# Refining a nanobody against Hydrogenobaculum thioredoxin

This site on thioredoxin from an unclassified Hydrogenobaculum poses a mixed chemical problem. Methionines and aromatic rings offer nonpolar surface, but they lie among acidic side chains and strand backbone that need water or polar partners. A binder has to cover the first kind of surface without stranding the second.

Target sequence: MFKDMIEVTDKDIYQKVMASDTPAILIVTSPDNPRNQEFYEAIAKYIKLYGDKIGFYYLDTTKNDSQQDFGLWAEPSILCFAETMEMDRYENPPTDEQLQASINRMLRIK

Starting nanobody: QVQLVESGGGLVQAGGSLRLSCAASGSIDNILNMGWYRQAPGKQRELVAAIRIDGRINYADSVKGRFTLSRDNAKNTVYLQMNSLKPEDTAVYYCNVLARRSYWGQGTQVTVSS

All structures and outcomes here are computed rather than measured, with each design judged at its predicted interface. Numbering runs sequentially along each chain, not by an antibody scheme, and residues belong to the nanobody unless labelled as the target's.

At the start, CDR1 meets target Y14, A19 and T84, CDR2 lies over target E83 and M85, and CDR3 reaches target M18 and D69. Each step mutates the parent, meaning the best design so far.

## Step 1: N33S

N33S, in CDR1, is predicted to improve binding greatly. Asparagine hydrogen-bonds to both the backbone and the side chain of target T84, while serine keeps only the backbone bond. Neighbouring L32 gains its own backbone bond to target T84 and packs against target M18. L98 shifts from target T84 to F81, and W104 loses its bond to target D69. The smaller side chain probably lets the loop settle more snugly. This variant becomes the parent.

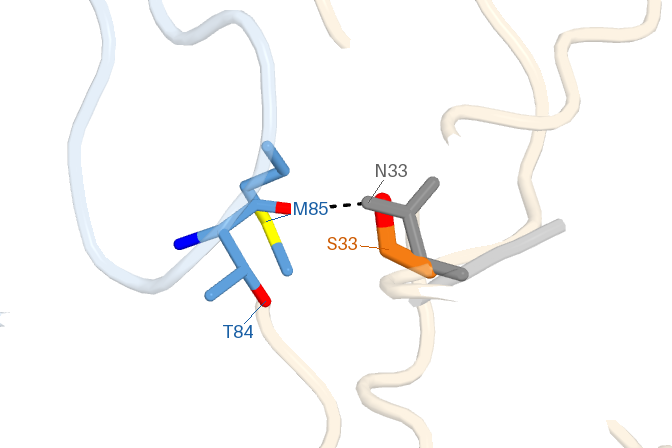
N33S beside target T84 and M85, with the old side chain gray, the new one orange and target residues blue. Only one of the repeated predictions is pictured each time, with dashes for its possible hydrogen bonds; the text follows the consensus of the predictions, so the two can differ.

## Step 2: S102T

In CDR3, S102T is predicted to improve binding. Serine touches target D69 and F70, whereas threonine rests on D69 alone. R101 stops packing against that aspartate but keeps its salt bridge, and the N30 backbone gains a hydrogen bond to target Y14. The local contacts do not explain the gain, though a branched side chain may steady the loop. T102 is carried forward.

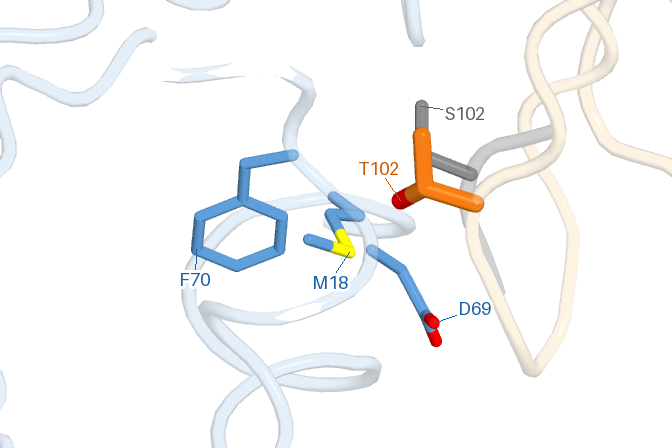
S102T with target M18, D69 and F70.

## Step 3: N30Q

The CDR1 mutation N30Q leaves predicted binding about the same. The backbone bond to target Y14 disappears, glutamine finds no lasting partner, and L32 leaves target M18. New contacts may compensate: S33 with target T84, R56 with target K110, and N58 with target I109. The parent is kept.

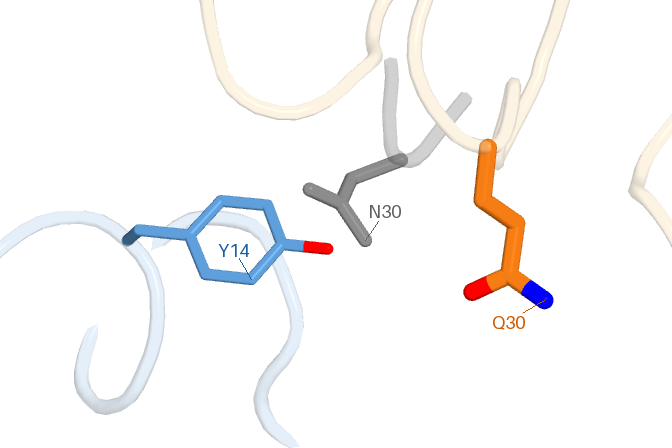
N30Q near target Y14.

## Step 4: L98F

L98F, in CDR3, is predicted to impair binding. Leucine sits against target M18 and F81; phenylalanine keeps both and also reaches target T84 and M85. Further contacts appear elsewhere, so lost contact is not the explanation. The rigid ring may simply fit this nonpolar patch less comfortably. L98 stays.

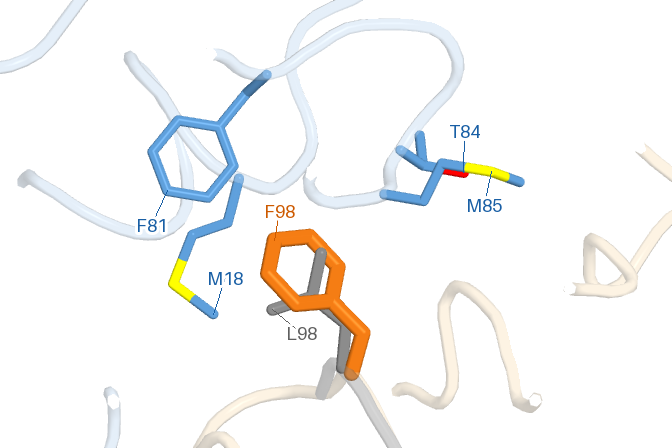
L98F among target M18, F81, T84 and M85.

## Step 5: A50L

Introducing A50L in CDR2 is predicted to impair binding severely. Alanine lies against target M85, and with leucine the nanobody can no longer be placed reliably. There may be room for little more than a methyl group here. The parent is unchanged.

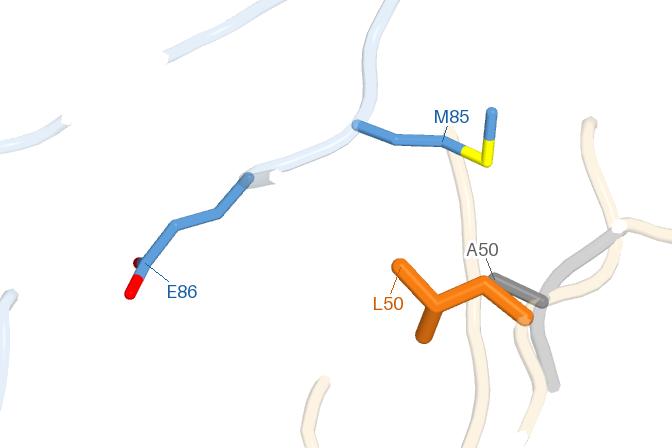
A50L with target M85 and E86.

## Step 6: L98I and R101L

Together, the CDR3 mutations L98I and R101L are predicted to impair binding greatly. Residue 98 trades target M18 and F81 for M85, and L101 only grazes target D69, where arginine forms a salt bridge. W104 also loses its bond to the backbone of target F70. Either the altered branching or the missing charge could be responsible, and neither mutation is kept.

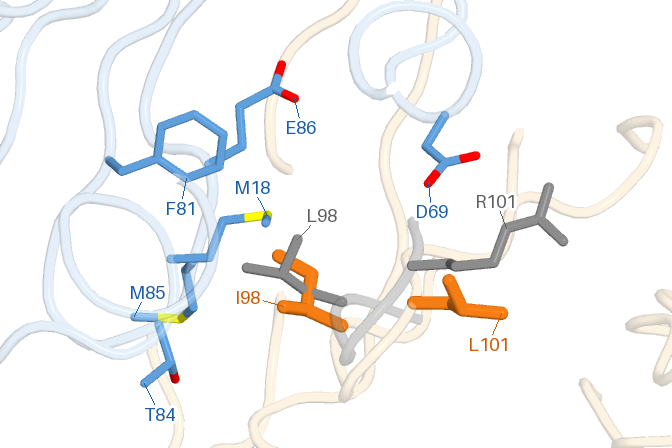
L98I and R101L with target M18, D69, F81 and M85.

## Step 7: S33T and L98M

Pairing S33T with L98M is predicted to impair binding. Threonine adds a hydrogen bond to the side chain of target T84 and touches target M85. Methionine keeps leucine's partners and adds target T84. However, L32 loses its backbone bond to target T84 and its contact with target M18, which suggests a displaced CDR1. The two effects cannot be separated, and the parent stands.

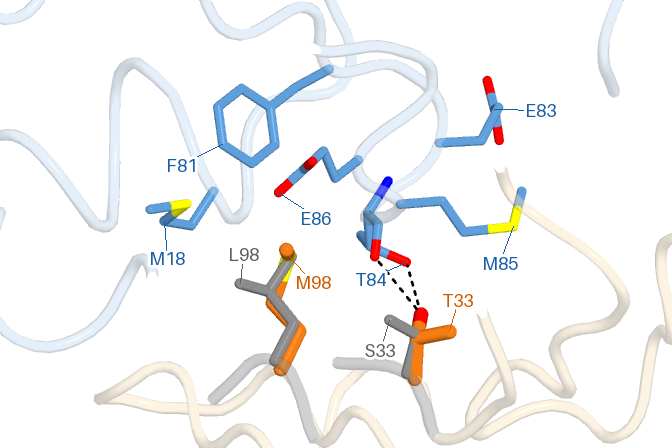
S33T and L98M with target M18, F81, T84 and M85.

## Step 8: R52W and L98N

R52W in CDR2, combined with L98N, is predicted to impair binding sharply. Tryptophan still packs against target E83 and M85 and reaches target I109, but a backbone hydrogen bond replaces the salt bridge to target E83. Asparagine leaves target M18 and F81 for T84, while L32 loses target Y14 and M18. Removing a charge pair and putting an amide beside nonpolar surface are both plausible costs. Both mutations are dropped.

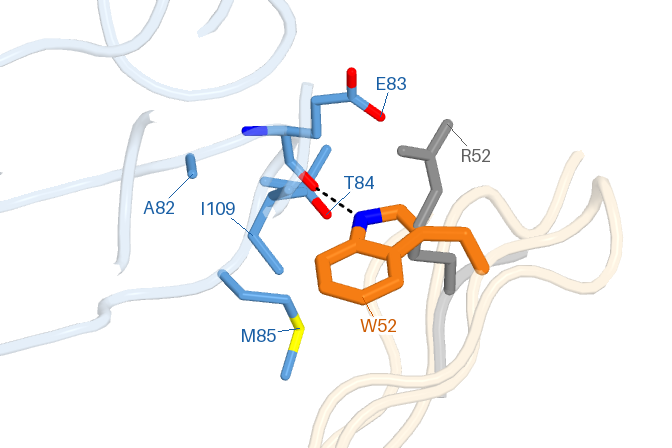
R52W with target E83, M85 and I109.

## Step 9: N58G

N58G, in CDR2, is predicted to impair binding greatly. Asparagine leans on target M85, and glycine has no side chain to do so. Framework Q44 also loses a bond to the backbone of target E91. Less cover for the methionine and a looser backbone may both contribute. N58 remains.

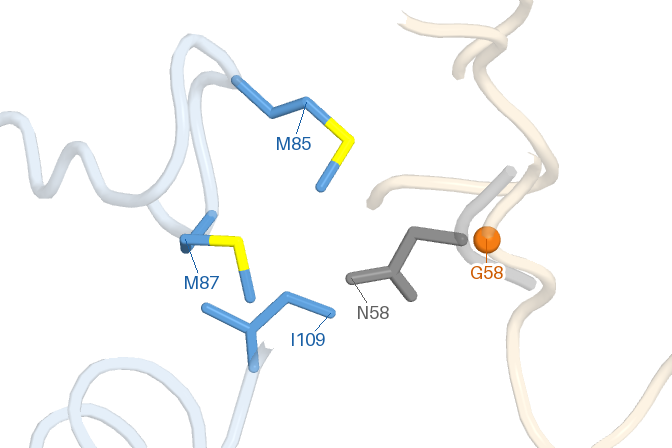
N58G near target M85, M87 and I109.

## Step 10: L98G and A99P

The adjacent CDR3 mutations L98G and A99P are predicted to impair binding severely. In the parent, L98 contacts target M18 and F81, while A99 just brushes target Y14 and M18. The variant has no dependable binding geometry. Glycine removes nonpolar bulk and proline restricts the backbone, so either could disrupt the loop. The parent is retained.

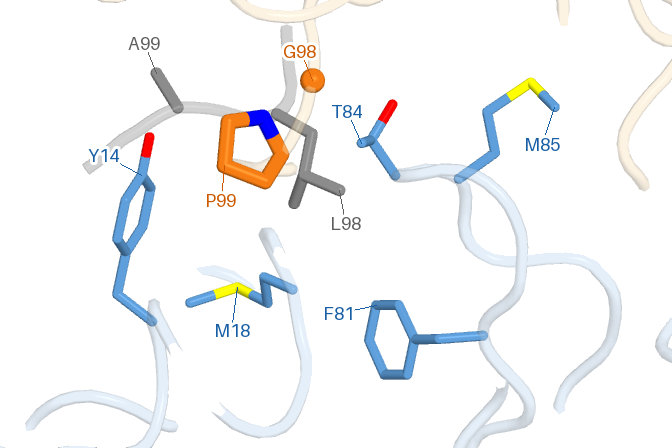
L98G and A99P with target Y14, M18 and F81.

## Step 11: L98V

On its own, L98V is predicted to impair binding. Valine holds target M18 but loses target F81, and T102 comes away from target D69. Since phenylalanine also fares worse, this position seems to need leucine's reach and shape as well as its nonpolar character. Leucine is kept.

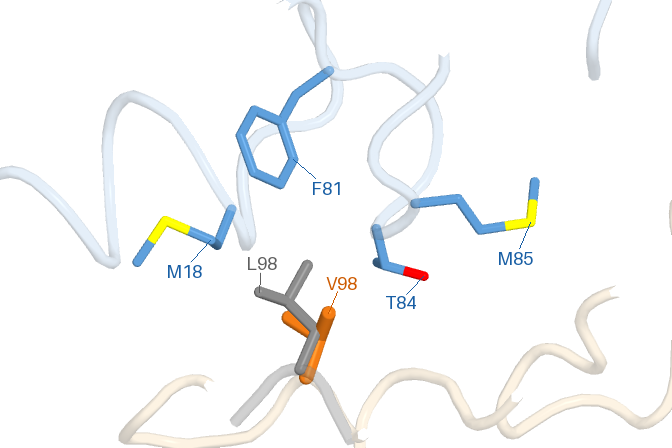
L98V with target M18, F81, T84 and M85.

## Step 12: L32I

In CDR1, L32I is predicted to impair binding greatly. Leucine nestles among target Y14, M18, A19 and T84, with its backbone bonded to the last. Its isomer yields no trustworthy model of the complex. Because the size is unchanged, branching next to the backbone is the likely difficulty. L32 stays.

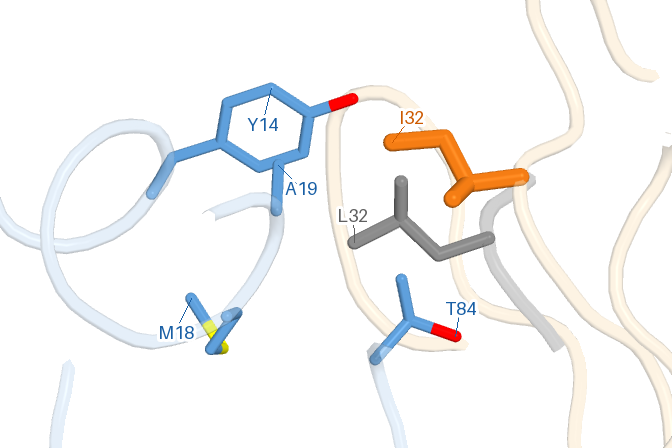
L32I among target Y14, M18, A19 and T84.

## Step 13: I51L and R52W

Making I51L and R52W together in CDR2 is predicted to impair binding severely. I51 hardly meets target M85, whereas R52 packs against it and pairs with target E83. The variant cannot be positioned with confidence. R52W is shared with step 8, which casts suspicion on it, but neither step isolates it. The parent stands.

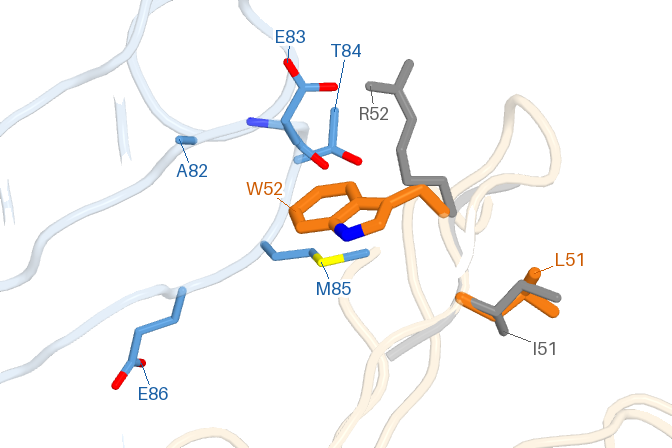
I51L and R52W, laid onto the parent's pose, near target E83 and M85.

## Step 14: T102K

T102K is predicted to impair binding strongly. Lysine leaves target D69, lies against target F70 and forms a salt bridge with target E86. Another salt bridge joins D61 to target R108. Meanwhile, CDR1 loses its backbone bonds to target Y14 and T84 and its packing against target M18. The long side chain may shift the nanobody at a cost that the charge pairs do not repay. T102 is retained.

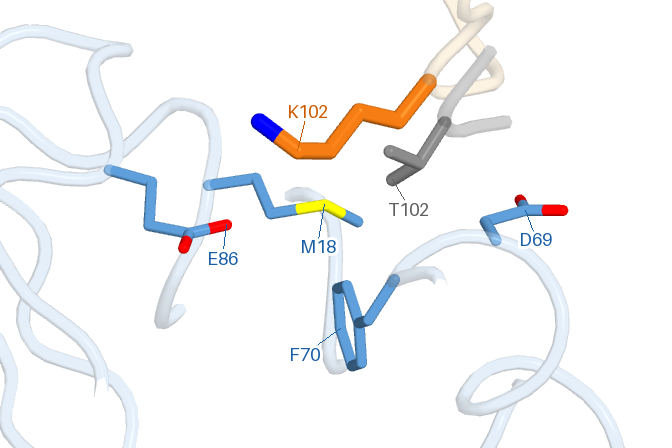
T102K with target D69, F70 and E86.

## Step 15: S33N

Restoring the starting residue with S33N is predicted to impair binding greatly. Asparagine regains its bond to the side chain of target T84, while L32 loses the contacts it gains in step 1 and N30 releases target Y14. This reversal supports the idea that a small residue 33 helps seat CDR1. Serine stays.

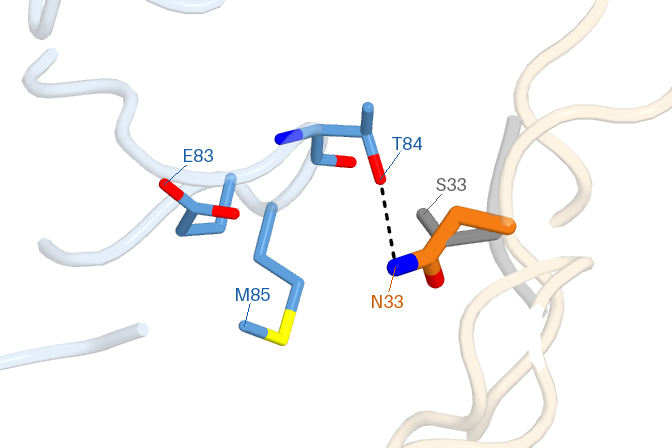
S33N beside target E83, T84 and M85.

## Step 16: N30G and R56K

N30G in CDR1 and R56K in CDR2 are jointly predicted to improve binding. Glycine preserves the backbone bond to target Y14, which needs no side chain. Lysine keeps the salt bridge with target E83 but lacks arginine's bond to the backbone of target I109. These contacts do not account for the gain, and neither mutation can be credited alone. Both are carried forward.

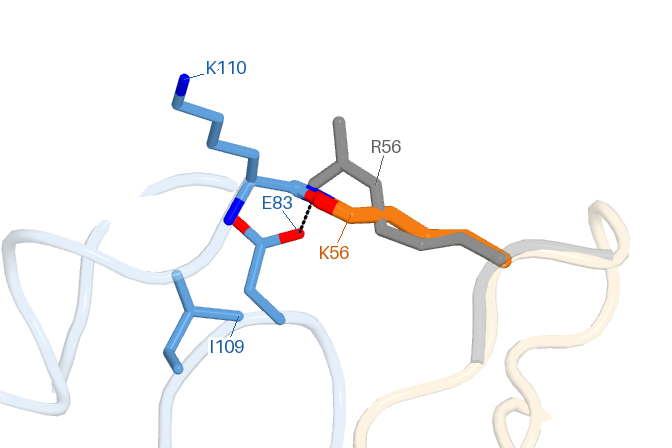
R56K with target E83, I109 and K110.

## What this target wants from a binder

The best design carries N30G, N33S, R56K and S102T. It is predicted to bind far better than the starting nanobody, and its interface is modelled with confidence.

Final sequence: QVQLVESGGGLVQAGGSLRLSCAASGSIDGILSMGWYRQAPGKQRELVAAIRIDGKINYADSVKGRFTLSRDNAKNTVYLQMNSLKPEDTAVYYCNVLARRTYWGQGTQVTVSS

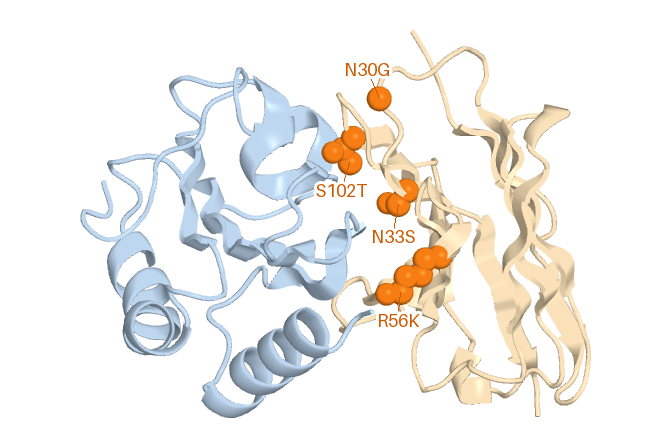
The final complex, with the target pale blue, the nanobody pale orange and side chains that differ from the start as orange spheres.

The predictions favor a closely fitted nonpolar centre: leucine at 32 against target Y14, M18 and A19, and leucine at 98 against target M18, F81 and M85. Small A50 and the side chain of N58 help cover target M85. Serine suits position 33, where it and the L32 backbone hydrogen-bond to target T84.

Around this centre, the favored design answers acids with positive side chains: R52 and K56 at target E83, and R101 at target D69, beside a compact T102. Framework Y37 and W104 bond to the backbone of target E86 and F70, respectively, though neither is varied here. Position 30 tolerates change.

The predictions argue against enlarging residue 33 or 50, reshaping either leucine, stripping the side chain from 58 or placing lysine at 102. An added hydrogen bond or salt bridge seems worth little when it disturbs the surrounding fit.